# Fitting a nanobody to the strands and loops of GrlR

This site on GrlR, a negative regulator of type III secretion from Starkeya sp. ORNL1, posed a mixed chemical problem. Its glycine-rich strands and loops presented backbone groups that needed hydrogen-bond partners, right beside aliphatic and aromatic side chains that needed covering.

Target sequence: MVLALGELVTNTMQNGLYVVRFETALGQGSGVVVVRDGSIGGGDTGTFYRGSYTIENRQATATITVGRYLPGWSVLGVEAATITLKGPVTWNSAALEGQGPGGIPFKCFLTLIP

Starting nanobody: QVQLVESGGGLVQAGDSLRLSCAASGLTSSISALGWFRQAPGREREFVASIRYRSGRTYGTDSVKGRFAISRDNAKNTMYLQMNSLKPEDTAVYYCAAVRRRGALPEESYWGQGTQVTVSS

Here is the predicted structure of the unmutated complex.
Amino acid sequence: MVLALGELVTNTMQNGLYVVRFETALGQGSGVVVVRDGSIGGGDTGTFYRGSYTIENRQATATITVGRYLPGWSVLGVEAATITLKGPVTWNSAALEGQGPGGIPFKCFLTLIP
Amino acid sequence: QVQLVESGGGLVQAGDSLRLSCAASGLTSSISALGWFRQAPGREREFVASIRYRSGRTYGTDSVKGRFAISRDNAKNTMYLQMNSLKPEDTAVYYCAAVRRRGALPEESYWGQGTQVTVSS
């Protein structure tokens, strides 16, 4: 017996387009991501994101590759970094934190675009 | 052009205090943060502390919280790192940096030449 997809959604984020706002020890900014069935992808001015997430007990764990794509793309494409982010989620939001390269504190907040 | 010059390093004993200075010139409004990084021999450069350029909010890595404090004198365009209760594991070359962030990764970073801090037991 296969559970309906809607029953799995009670423990997952709503699929859709999200604003991401990030704060780090070195700066802050915003971007957009598509969240879909355990996958995350998106970007901001000059940076792409892609990766995956799982949710258990309203806590997300995300593994995200972040890299450069605008001017010097070939050079910056070598400087991709993978970060792990964790934190609470609701059906339409997330508050995640972790560390970037060099141990730099990284926080981000996702909010569904209605 | 952005120029950063560190000073104040030296040889000290465990438990001592030391204040590093970073004289900055040529900073523009696009700079998002000033910070200190350190690199011990055979290790990767690691984040120590930072101060956000406009807000003045400070950050510090867990290993130095409570011992190191970053500050800034805008009139002198100088950033400081007050290092108290120094330990041998704090031995490293300390670099000041000015960072421009245009996305989730730092886009441009400007570095000083570094100042050696050596903490003997």

All structures and outcomes here were computed, so each verdict reflects a prediction about the interface, not a binding measurement. Numbering is sequential along each chain and follows no antibody scheme.

At the start, the binder's S32, A33, V99 and R101 surrounded target L26, its framework residues F37 and F47 covered target I104, and CDR3 reached across to target Y49, V66 and R68. Each mutant was made from, and compared with, the best design so far, called the parent.

## 1. R102K

R102K left predicted affinity essentially unchanged, and the parent was kept. Arginine and lysine both only grazed target T45, so this CDR3 swap preserved the charge and a marginal contact. The salt bridge to target E23 passed from binder R57 to R52.

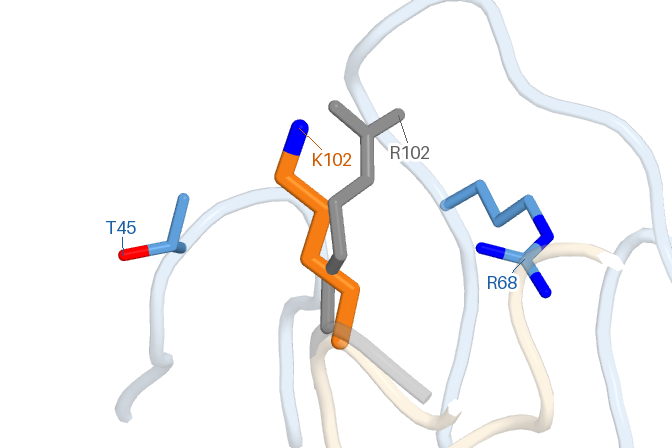
R102K beside target T45 and R68, with the old side chain gray, the new one orange and target residues blue. Here and below, any dashes link polar atoms that lie close in one sampled model; the text follows the consensus of the predictions, so the two can differ.

## 2. S50A+R101Y

With S50A+R101Y, predicted affinity held about level, and neither edit was kept. In CDR2, alanine replaced serine's hydrogen bond to the target A25 backbone with a nonpolar contact. In CDR3, tyrosine covered target T24, L26 and G27 as arginine had, but without the hydrogen bond to T24. New hydrogen bonds from binder R52 to target T24 and Q28 may have compensated.

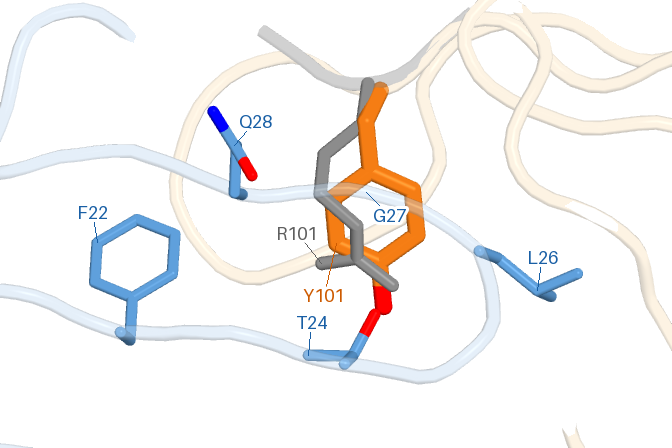
R101Y with target F22, T24, L26, G27 and Q28.

## 3. S50K

Predicted affinity fell sharply with S50K, which was discarded. Serine had hydrogen-bonded to the backbone of target A25, whereas the mutant could not be placed reliably on the target. A long, charged side chain probably had no room so close to that backbone.

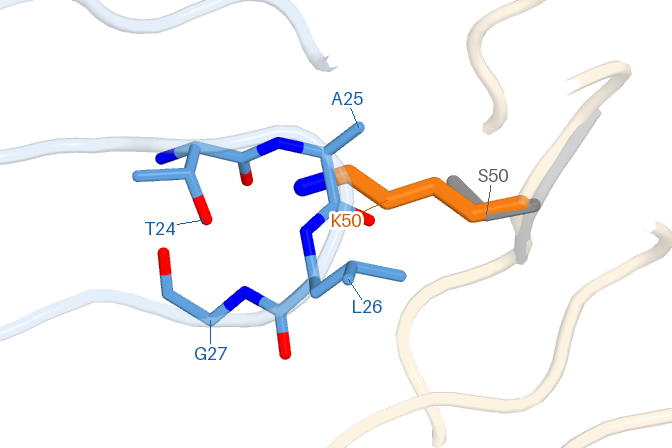
S50K laid onto the parent's pose, with target T24, A25, L26 and G27.

## 4. E107D+S109G

E107D+S109G raised predicted affinity, and this mutant became the parent. In CDR3, glutamate had rested against target R68, while the shorter aspartate only brushed R68, G72 and W73. Serine had lacked a steady partner, but glycine made a backbone hydrogen bond to target W73. Glycine's conformational freedom may have allowed that bond, although the pair left each edit's share unresolved.

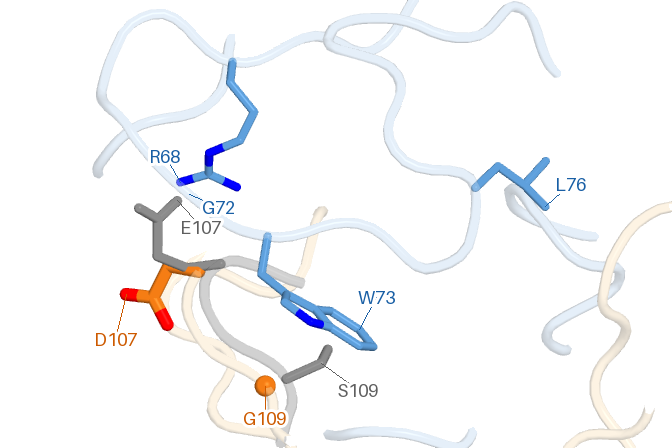
E107D+S109G with target R68, G72, W73 and L76.

## 5. R101V

With R101V, predicted affinity rose, and the edit was carried forward. In the parent, arginine lay against only target G27; valine reached both L26 and G27. A compact hydrophobic group plausibly suited this patch better than a long, charged one. The gain came despite the loss of a hydrogen bond from binder Y59 to target E23.

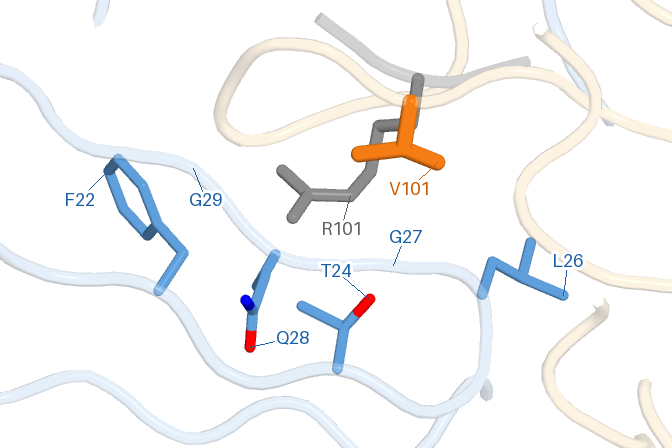
R101V with target F22, T24 and L26 through G29.

## 6. P106W

P106W caused a large fall in predicted affinity and was dropped. This CDR3 proline had sat against target W73, whereas tryptophan lay along target R68, L70, P71 and G72. Binder V99 also lost W73, and binder L105 lost target T47 and G67. The new contacts apparently could not replace the fit, and perhaps the loop shape, that proline supplied.

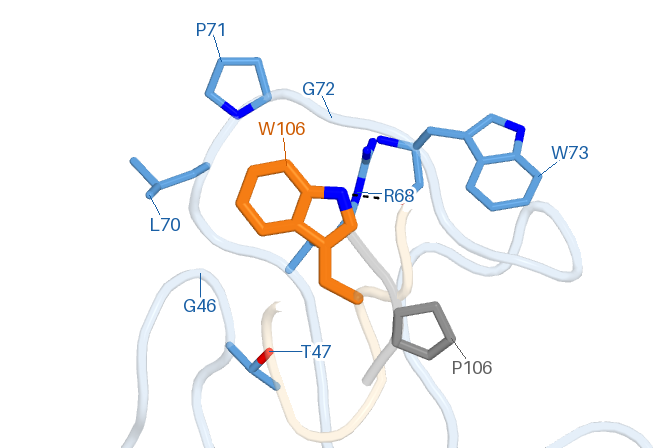
P106W with target T47, R68 and L70 through W73.

## 7. G109F

Predicted affinity fell with G109F, so the parent stayed. The backbone hydrogen bond to target W73 gave way to a ring contact with target L26, and the pose shifted. Binder F37, V99 and A104 lost contact with target V75, W73 and Y49, respectively. Accommodating the ring seemed to cost more than it returned.

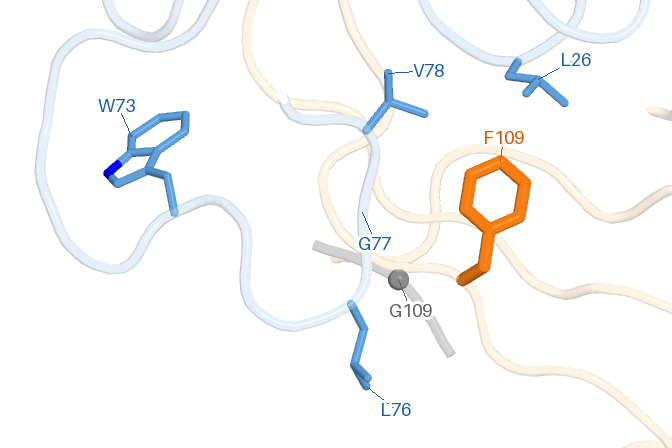
G109F with target L26, W73, L76, G77 and V78.

## 8. E108S+G109S

E108S+G109S lowered predicted affinity and was set aside. Binder position 108 lost its light touch on target W73, and position 109 traded its backbone hydrogen bond to W73 for a glancing contact with target L76. Binder V99 also left W73. This fitted a preference for glycine at 109, though removing the neighboring glutamate may have contributed.

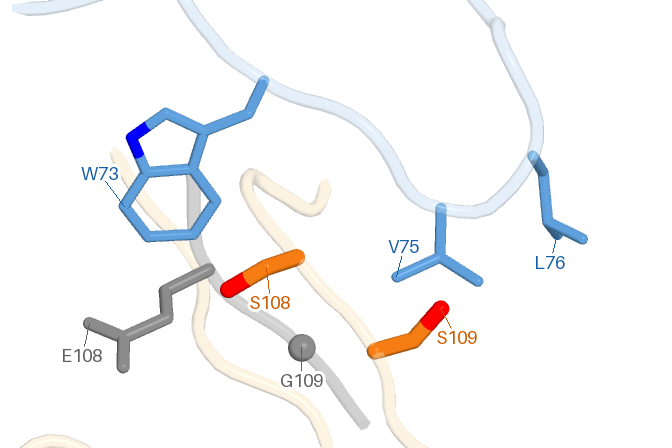
E108S+G109S with target W73, V75 and L76.

## 9. S32N+A104Y

For S32N+A104Y, predicted affinity fell, and the parent was retained. In CDR1, asparagine lost serine's hydrogen bond to the target L26 backbone. In CDR3, tyrosine kept alanine's backbone bond to target D44 and its contacts with F22 and F106, but exchanged target Y49 for T24, T47 and V66. Either the missing bond or crowding by the ring could have been responsible.

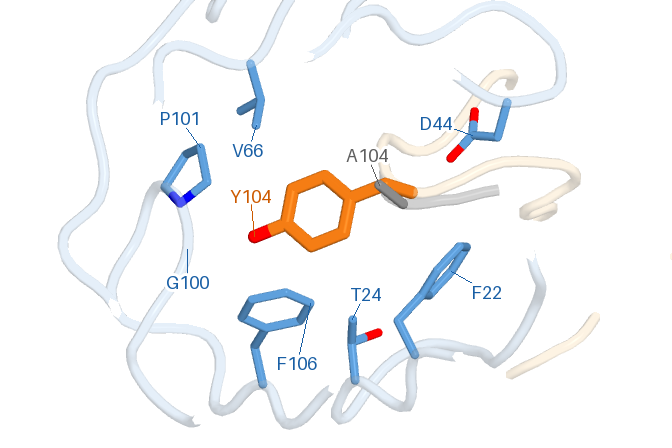
A104Y with target F22, T24, D44, V66 and F106.

## 10. G109M

G109M brought predicted affinity down and was not kept. Methionine lay against target W73 and V75, but glycine's backbone hydrogen bond disappeared, and binder V99 and P106 both lost W73. Even a flexible side chain here seemed to disturb how CDR3 settled around that tryptophan.

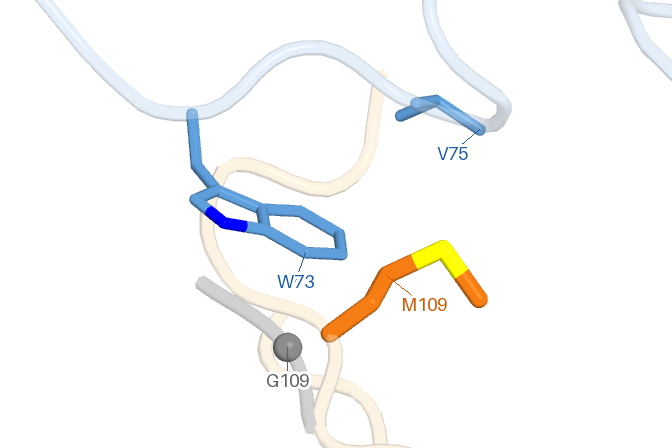
G109M with target W73 and V75.

## 11. V99M

Predicted affinity was about the same with V99M, so valine stayed. Both side chains bridged target L26 and W73 from the base of CDR3, suggesting some latitude in hydrophobic shape. Binder P106 picked up target L26 and V75 without evident benefit.

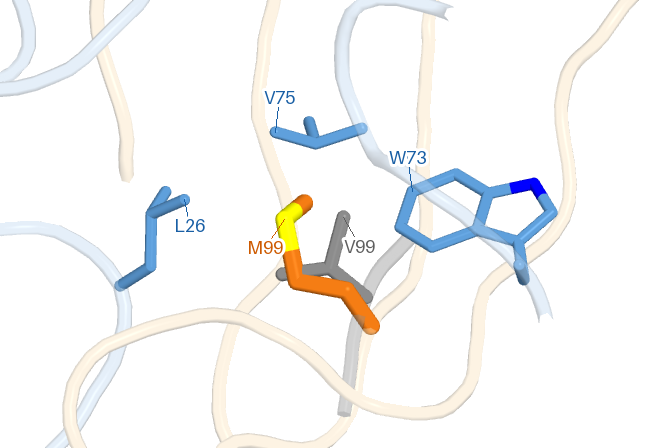
V99M with target L26, W73 and V75.

## 12. E108D

With E108D, predicted affinity fell, and glutamate was retained. Glutamate had only skimmed target W73, and aspartate skimmed W73 and V75, so the local contacts did not explain the result. The effect may have been indirect, since binder F37, V99 and A104 lost target V75, W73 and Y49, respectively.

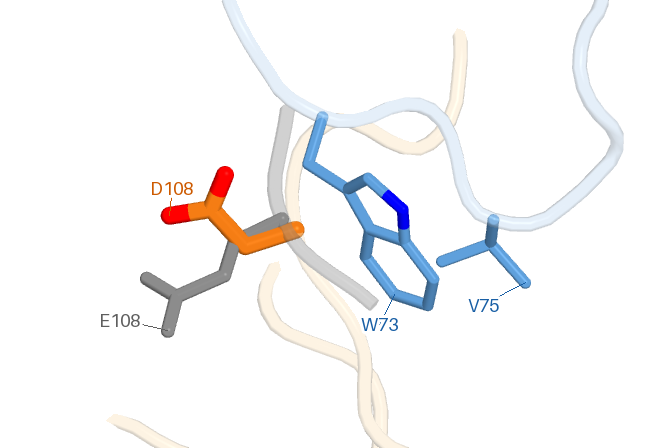
E108D with target W73 and V75.

## 13. S50L+L105N

S50L+L105N sent predicted affinity steeply down and was discarded. No dependable pose emerged. In the parent, binder S50 had bonded to the target A25 backbone, and binder L105 had covered target T47, V66, G67 and P101. Leucine may have crowded the first site, and polar asparagine may have suited the second poorly, but the effects could not be separated.

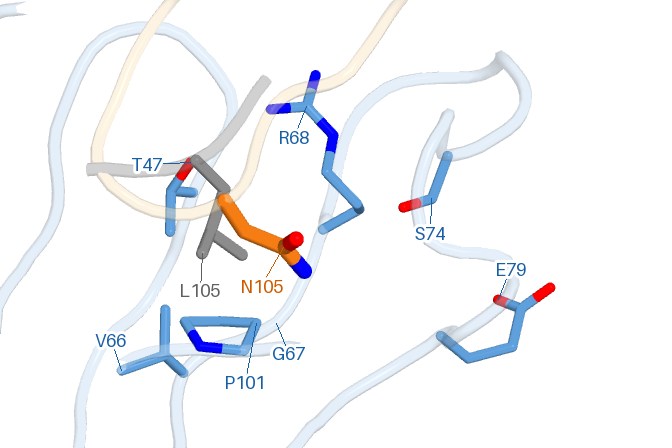
L105N with target T47, V66, G67, R68 and P101.

## 14. S32Y+D107A

Predicted affinity fell far below the parent's with S32Y+D107A, and neither edit survived. Tyrosine lay over target L26 and G27 in place of serine's hydrogen bond to the L26 backbone. Alanine removed a negative charge near target R68 and only grazed W73 and S74. Binder V99, A104 and L105 each lost a contact, and new polar links to target E23 evidently did not compensate.

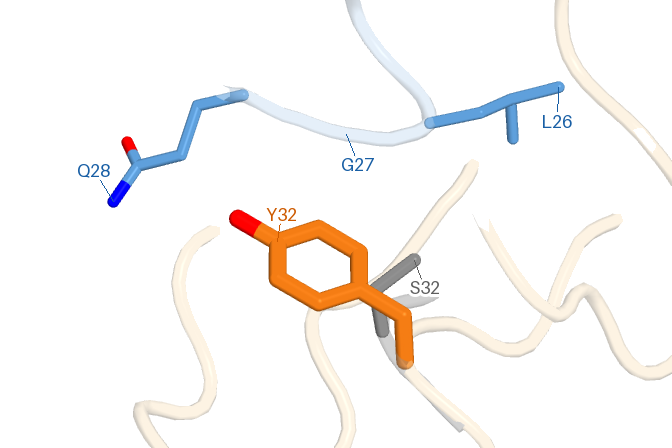
S32Y with target L26, G27 and Q28.

## 15. R102Y+E108W

R102Y+E108W produced a steep fall in predicted affinity, leaving the parent in place. Both rings made fuller contacts than the charged residues they replaced, tyrosine with target T45 and tryptophan with target W73. However, binder V99, P106 and W111 all lost their packing against W73. The new tryptophan may have displaced them, though it was not tested alone.

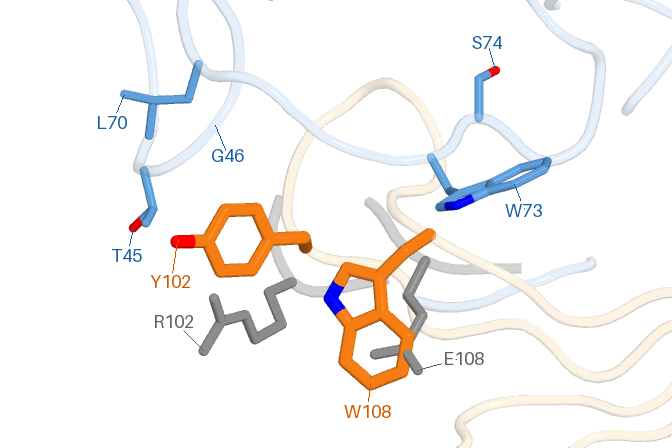
R102Y+E108W with target T45, G46, L70, W73 and S74.

## 16. Y59P+L105F

Y59P+L105F made no appreciable difference to predicted affinity and was not adopted. In CDR2, proline kept tyrosine's contact with target A25. Phenylalanine retained leucine's contacts with target V66 and P101 but gave up T47 and G67. Covering the more hydrophobic part of that patch may have been sufficient.

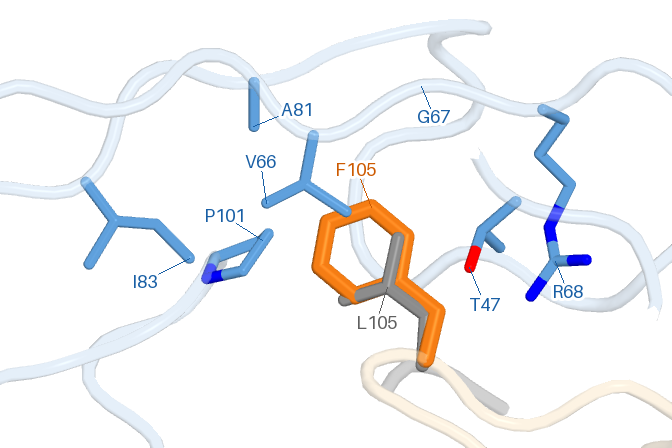
L105F with target T47, V66, G67 and P101.

## 17. R52Q+Y110F

Predicted affinity rose with R52Q+Y110F, making this mutant the parent. In CDR2, arginine had hydrogen-bonded to the target T24 backbone and leaned on G27; glutamine bonded to the backbones of both T24 and A25. Its amide, able to donate and accept, seemed well matched to exposed main chain. Either ring at binder position 110 only brushed target W73, yet binder P106 gained a main-chain bond to W73, so Y110F may have helped indirectly. Binder S32 lost its bond to target L26.

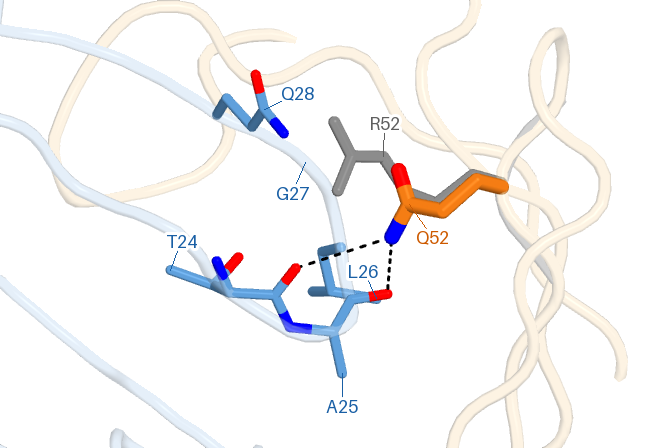
R52Q with target T24 through Q28.

## 18. A33P+V99I

With A33P+V99I, predicted affinity fell heavily, and the parent stood. The mutant had no reliable placement. Binder A33 had touched target L26, and V99 had spanned L26 and W73. Proline may have distorted the end of CDR1, or branched isoleucine may have fitted badly where methionine had been tolerated.

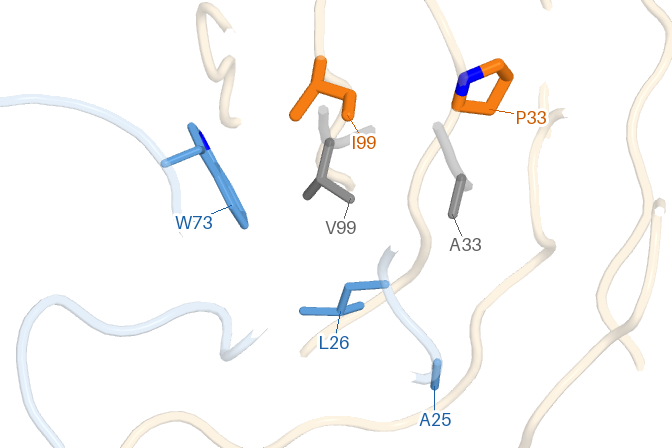
A33P+V99I with target A25, L26 and W73.

## The resulting design and what GrlR favored

The best design was mutant 17, carrying R52Q+R101V+E107D+S109G+Y110F, with predicted affinity far above that of the start.

Final sequence: QVQLVESGGGLVQAGDSLRLSCAASGLTSSISALGWFRQAPGREREFVASIQYRSGRTYGTDSVKGRFAISRDNAKNTMYLQMNSLKPEDTAVYYCAAVRVRGALPDEGFWGQGTQVTVSS

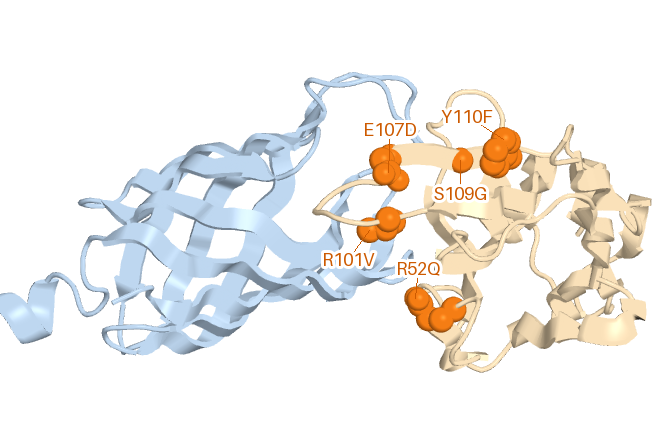
The final complex, with the target pale blue, the binder pale orange and side chains that differ from the start as orange spheres.

The predictions favored a close hydrophobic fit around target L26 and W73. Binder A33, F37, V99 and V101 enclosed the leucine, while F37, V99, P106 and W111 met the tryptophan. Binder F47 covered target A25, I104 and P105. In CDR3, a small A104 fitted against target F22 and Y49, and a hydrophobe at 105 covered target V66 and P101.

They also favored hydrogen bonds involving backbone. That meant a small residue at binder position 50 and, as part of a paired edit, glutamine at 52 facing target T24 and A25. Binder P106, E108 and G109 were worth preserving, probably for loop shape, since every single replacement tried there lowered predicted affinity.

The predictions argued against long side chains at binder position 50 and bulk at 106 or 109. Less certainly, because those edits came in pairs, they disfavored enlarging 32, 104 or 108, proline at 33, and a polar residue at 105. Larger side chains often found new contacts on this target, but predicted affinity tended to fall when the existing packing around W73 was lost.